Designing a minibinder for a Nitrosomonas methyltransferase type 12 domain protein

The surface covered by the binder ran from a set of largely hydrophobic strands, across an acidic patch, to a helix bearing aromatic and basic side chains. It belonged to a methyltransferase type 12 domain-containing protein from Nitrosomonas. Every structure and binding outcome you will meet here was computed, and none was measured in an assay.

The target sequence was: MSLHLALLMRGGDPHCILDFGAGNGELCKLIALQFCYEPTPSLMAEAKENLADLPQISFCSDLEKISDGSVELIFCLEVFEHLPEKETKDALGQFDRLLTDNGNAVIGVPVEIGIPALYKGIFRMSRRFNTFDASIKNVLLAALSFPPKDRPVSEITPGFAFHHEHMGFDYRKLQALLHAQFGLQQVTTSPFSIFGPWLNPEVNFLIQKANPAVNADAAR

The 85-residue starting binder was: MSRRERRLIRQRERFGRRMRVEILEDLEYRRARDHDHDHDHEPLLRIRPERRSVQILGAADAIRQMVETIGPDTILGRVYEQMQR

Modelled complex:
Amino acid sequence: MSLHLALLMRGGDPHCILDFGAGNGELCKLIALQFCYEPTPSLMAEAKENLADLPQISFCSDLEKISDGSVELIFCLEVFEHLPEKETKDALGQFDRLLTDNGNAVIGVPVEIGIPALYKGIFRMSRRFNTFDASIKNVLLAALSFPPKDRPVSEITPGFAFHHEHMGFDYRKLQALLHAQFGLQQVTTSPFSIFGPWLNPEVNFLIQKANPAVNADAAR
Amino acid sequence: MSRRERRLIRQRERFGRRMRVEILEDLEYRRARDHDHDHDHEPLLRIRPERRSVQILGAADAIRQMVETIGPDTILGRVYEQMQR
Repeated sequence: MSLHLALLMRGGDPHCILDFGAGNGELCKLIALQFCYEPTPSLMAEAKENLADLPQISFCSDLEKISDGSVELIFCLEVFEHLPEKETKDALGQFDRLLTDNGNAVIGVPVEIGIPALYKGIFRMSRRFNTFDASIKNVLLAALSFPPKDRPVSEITPGFAFHHEHMGFDYRKLQALLHAQFGLQQVTTSPFSIFGPWLNPEVNFLIQKANPAVNADAAR
Repeated sequence: MSRRERRLIRQRERFGRRMRVEILEDLEYRRARDHDHDHDHEPLLRIRPERRSVQILGAADAIRQMVETIGPDTILGRVYEQMQR
């Protein structure tokens, strides 16, 4: 993406958009955004190199450098499936802190239960049989919507726990947290939107910051 | 060709892109296993630029569906237009 094309795509005053868990910054090549948050040092270094011709982007490994209520849109794509419960709740707390009153977040995660878990599991077993994400037991448990809870954990930085494999992830738990804490505006699935997450390998959530007047019955 | 048939063809194409994610994950697993003795606490399953790009493009369809509901005059609507270029 050339600097000329990036400038043409911005028009008007820039919106404050955050890529949460930016990786090497590929999303920033497609859209004009303000912040790339990536706590992994090697990925951050790649992102800075990859986006060197977009000097308006701020890179941060510490979200505290971003002001409260300053972010209009958060993208968080393929992040939550890697976060243990504490890290998930910490991230959602940061979304609540960072978003403007009318701000939104787009959250994308894989479906690792039900029929998608079976199809993905069969492929994984054909390639790397008897690893954590390719054992008969774990594939069957996930396919029956009882994904294994004993997910391997490591640390990407000291104190930041991380799940490498998608196996064990349950989007329903994330959806419940989002519904309880935010205005959950939409749930989309692809490629077969008519079948919802039961057949689709991905689910995406559109949320907004909670509004007490609208959230009288938060269990919707 | 009917409207339903065109929709099914597009959905099959998008599903094919998701299978590339699984293939790319398998390649990442094999690469990490082959370098097992040399790694220094890097995540075992490293996300490669190719896989990230496929995942981001897959999300574009979900964003389109969101924009159809909330309208094009939103920040997300403007973002979707940028992604189409």

The binder's first helix lay against target Y119, F123 and nearby arginines. Its second ran from target E26 onto the strands, and its third covered target I31 and F75. A script chose the changes, and each variant was compared with the baseline, the best design up to that point.

1. F15M+R52W+A62N+Q82F was classed as strongly affinity-reducing in the prediction. No reliable pose emerged, so we have only the old contacts to go on. Binder F15 had rested on target Y119 and F192, while R52 had paired with target D19 and hydrogen-bonded to the backbone of G21 and L77. Tryptophan probably suited that polar site poorly, though any of the changes could have contributed.

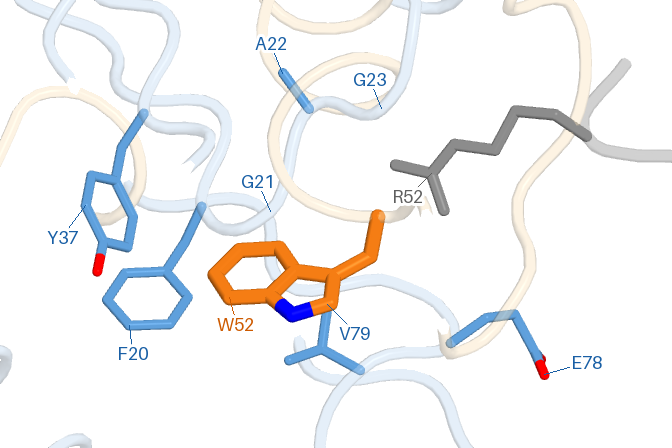
R52W laid onto the earlier pose near target G21, A22 and E78, with the old side chain gray, the new one orange and target residues blue. Dashes in these pictures mark polar contacts in a single prediction; only those that persist from model to model count as bonds in the text.

2. E22L+M66N may have made the binder less potent at binding than the baseline, according to a model that left its placement uncertain. Binder E22 had formed a salt bridge with target R124, and M66 had nestled against target V106, F205 and L206. The variant removed a charge from the former site and brought a polar amide to the latter, both plausible costs.

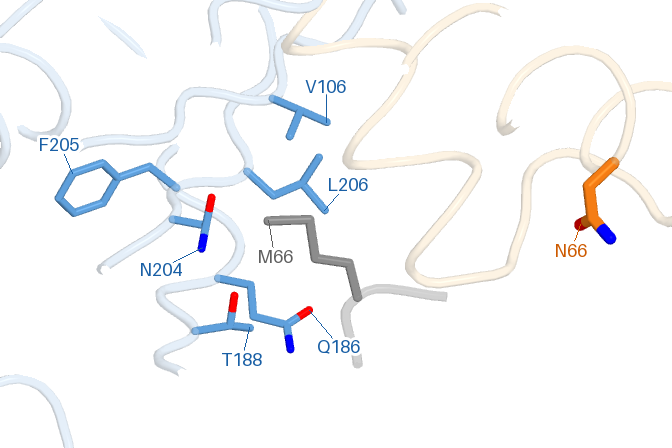
M66N laid onto the earlier pose beside target V106, N204, F205 and L206.

3. E22F+I23L was predicted to reduce affinity. Both binder positions had touched target F123, and the new pose was too uncertain to read. Position 22 had again lost its acid, which hinted that pairing with target R124 mattered, although neither variant changed it alone.

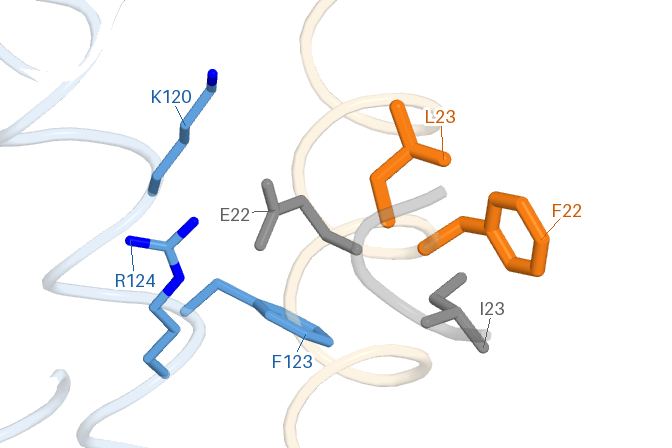
E22F+I23L laid onto the earlier pose near target K120, F123 and R124.

4. Y29W+Q82F fell into the affinity-reducing class as modelled, with no dependable pose. Binder Y29 had leaned on target R128 and T131, and Q82 had hydrogen-bonded to the backbone of target A32. Phenylalanine could not make that bond, and tryptophan may have been too bulky.

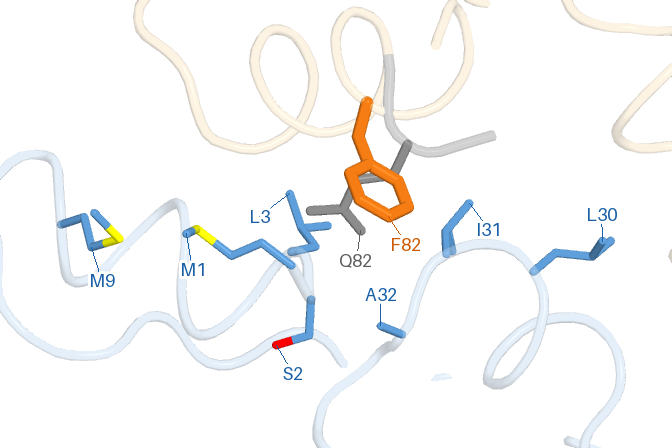
Q82F beside target L30, I31 and A32.

5. D26Y+P43S+G58H+Q65I was expected to render the binder less potent, and could not be placed with confidence. Binder P43 and G58 had only grazed the target. D26, however, had formed salt bridges with target R127 and R128, and Q65 had bonded to the backbone of target T189, so removing those side chains seemed the likelier cost.

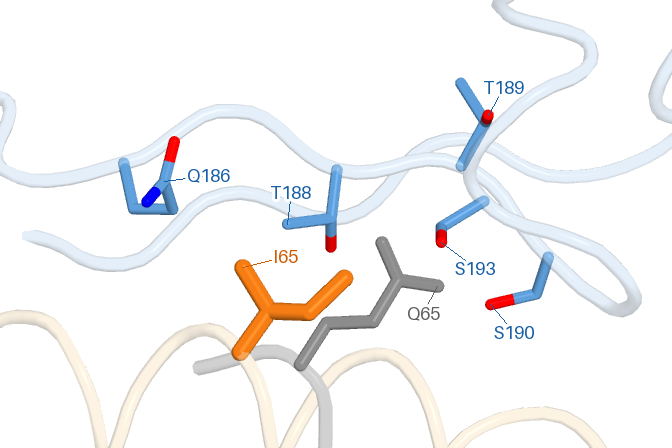
Q65I near target Q186, T188 and T189.

6. E25Q+G58A was predicted to enhance affinity. Binder position 25 traded its salt bridge with target R124 for a hydrogen bond to H166, while A58 just brushed target S190. Alanine generally steadies a helix better than glycine, which may have helped, but the credit could not be divided. Both changes entered the baseline.

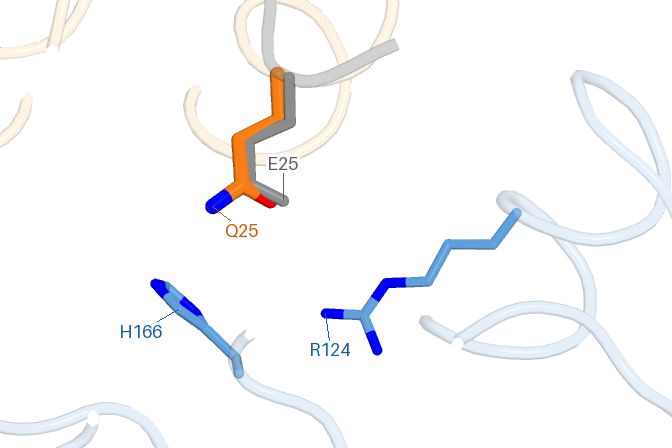
E25Q with target R124 and H166.

7. S53V+I56S+Q82M was computed to be strongly affinity-reducing, and gave no trustworthy pose. Binder S53 had scarcely reached target E26, and Q82 had lain against target I31. I56 had packed against target E26 and L27, so a small, polar serine probably left that spot poorly covered.

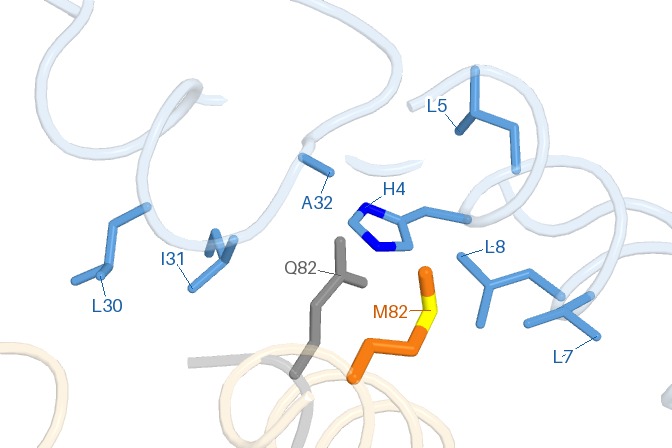
Q82M near target L30, I31 and A32.

8. R46N+I56V+I70V likely left the binder less potent, by the model's estimate. Binder N46 gained a hydrogen bond to target S42, but V56 shifted from target E26 toward L30, and V70 nearly lost target L206. Binder R18 also lost a salt bridge with target E202. Shortening the isoleucines may have cost more than the new bond returned.

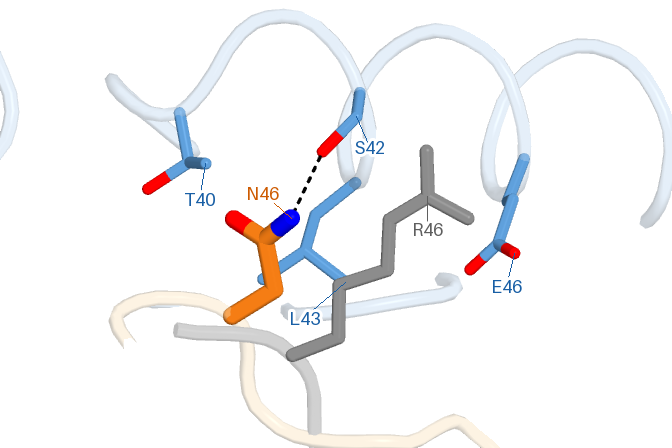
R46N with target S42, L43 and E46.

9. Q11R+I23Y+L45R was predicted to raise affinity. Binder Q11 no longer had a steady contact in the baseline, whereas R11 reached target P191 and bonded to its backbone. Binder Y23 kept the packing on target F123, and R45 left target F162 and H164 to graze E46. Longer reach and aromatic packing were both possible reasons, and all three changes were carried forward.

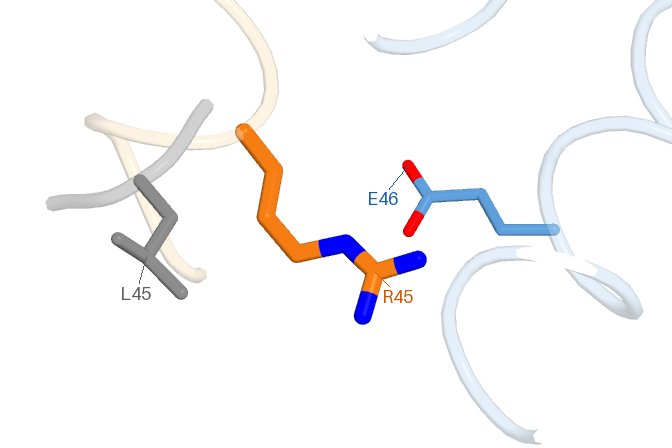
L45R near target E46, with the old binder laid onto the new pose.

10. R11Q+Q25F was classed by the calculation as strongly affinity-reducing. Binder position 11 lost its hold on target P191, position 25 lost its bond to target H166, and neither found a stable partner. The pose shifted, and binder F15 left target Y119 and F192. Those polar contacts may have helped to position the first helix.

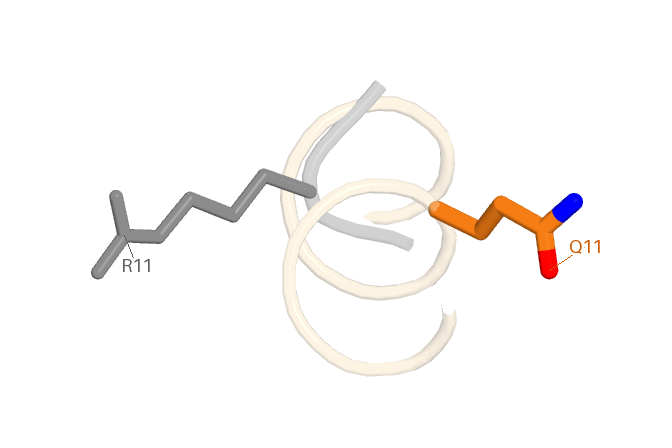
R11Q, with the old binder laid onto the new pose and no target residue close enough to draw.

11. R52K+A62G+T69S+L76N was expected to make the binder far less potent, and its position could not be resolved. Lysine kept binder R52's charge but lacked its branched array of hydrogen-bond donors. Binder A62 had touched target N204, T69 had bonded to target Q186, and L76 had packed against target L73, F75 and V106. Any of these could have suffered.

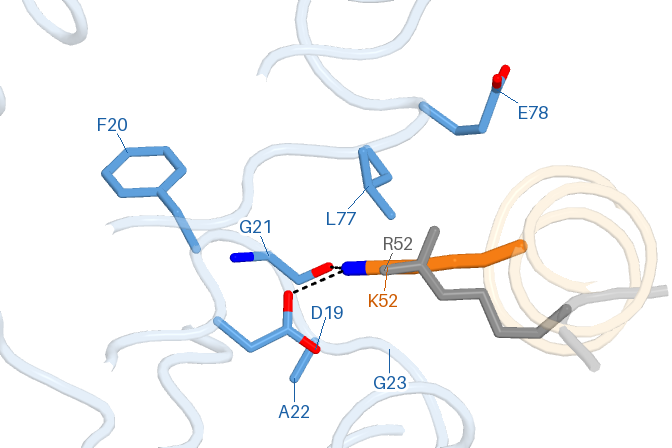
R52K near target D19, G21 and L77.

12. R18K alone was predicted to reduce affinity sharply. Yet binder K18 kept the arginine's packing on target P201, and added a hydrogen bond to S190 and a salt bridge with E202. The contacts did not explain the result, a reminder that a busier interface need not be a better one.

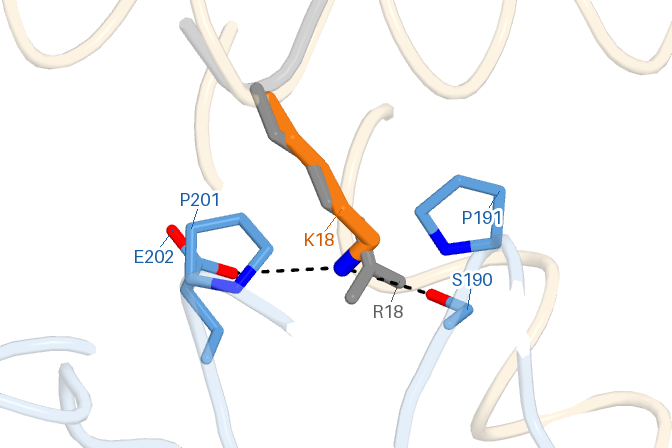
R18K among target S190, P191, P201 and E202.

13. R52L+A62N was modelled as strongly affinity-reducing. Binder N62 made hydrogen bonds to target T188, T189 and N204, but L52 gave up the arginine's polar contacts and settled on target L30. The pose moved, pulling binder F15 off target Y119. Every replacement of R52 had accompanied a large predicted loss, suggesting an anchoring role, though none was tried alone.

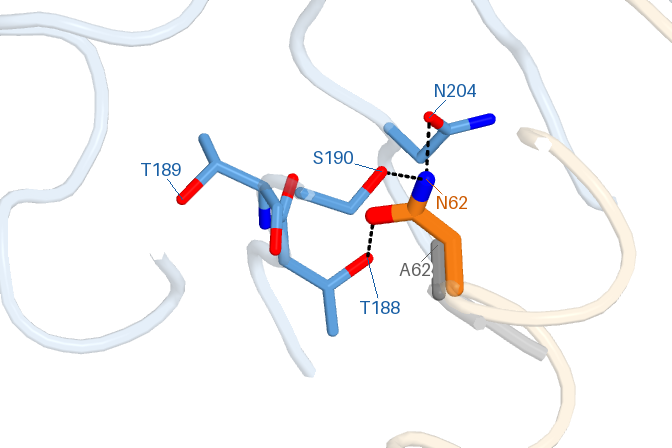
A62N with target T188, T189 and N204.

14. P49R was expected to render the binder more potent. The proline had only skimmed target N24 and E26, whereas the arginine lay against E26, probably helped by its opposite charge. Among other adjustments, binder R52 lost its salt bridge with target D19, so that pairing appeared dispensable. This single change joined the baseline.

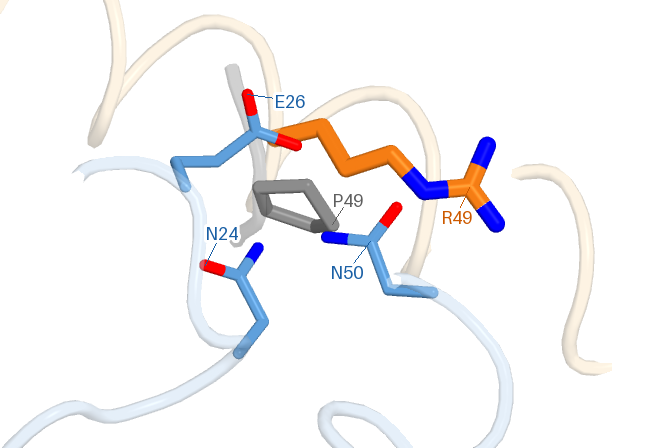
P49R near target N24, E26 and N50.

15. F15Y+R78Q+M83A+R85Y was predicted to lower affinity. Binder Y15 lost the phenylalanine's contacts with target Y119, P191, F192 and P201, perhaps because its hydroxyl fitted poorly, and A83 no longer packed on target I31. Binder Q78 kept the bond to target H15, and Y85 made little contact. Lost hydrophobic packing was the likeliest cause.

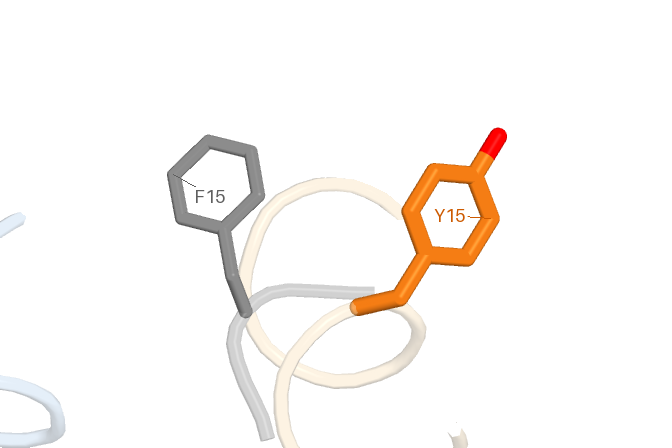
F15Y, with the old binder laid onto the new pose and no target residue near enough to show.

16. M19F+S53Q+A62P+V79A was classed as affinity-enhancing in the prediction. Binder F19 stayed on target Y119, and A79 on target I31 and F75. Binder Q53 hydrogen-bonded to target E26, which also gained a salt bridge with binder R49, while P62 packed against target S190 and N204 and made a backbone bond to T188. A closer fit around target E26 may have helped, though no change was isolated. All four were kept.

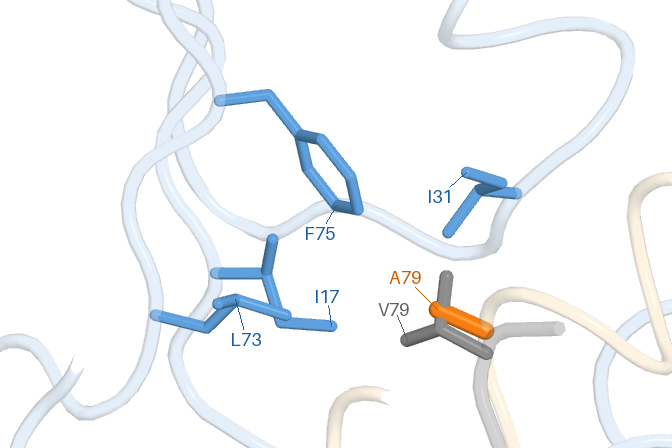
V79A among target I17, I31, L73 and F75.

That variant was the best overall, with a confidently modelled interface and far better predicted binding than the start. It carried Q11R+M19F+I23Y+E25Q+L45R+P49R+S53Q+G58A+A62P+V79A.

Its sequence was: MSRRERRLIRRRERFGRRFRVEYLQDLEYRRARDHDHDHDHEPLRRIRRERRQVQILAAADPIRQMVETIGPDTILGRAYEQMQR

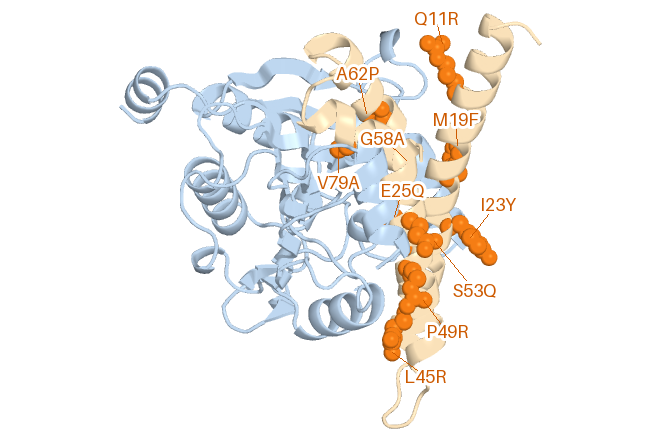
The final complex, with the target pale blue, the binder pale orange and side chains that differ from the start as orange spheres.

So what did this target want? At the acidic patch, the predictions favored binder R49 and Q53 facing target E26, and R52 bonding to the backbone of target G21 and L77. Along the first helix, they favored aromatics at binder 15, 19 and 23 against target Y119 and F123, acids at 22 and 26 against the target's arginines, a polar Q25, and arginine rather than lysine at 18. Over target L27 and the strands, they favored hydrophobic binder I56, M66, I70 and L76, with Q65 and T69 supplying hydrogen bonds and proline tolerated at 62.

The predictions argued against replacing binder R52 or R18, removing the first helix's acids at 22 and 26, exchanging F15 or Q82, and shrinking I56, M66, I70 or L76 or making them polar. Only the preferences at 18 and 49 rested on single changes, and the rest were inferred from changes made together.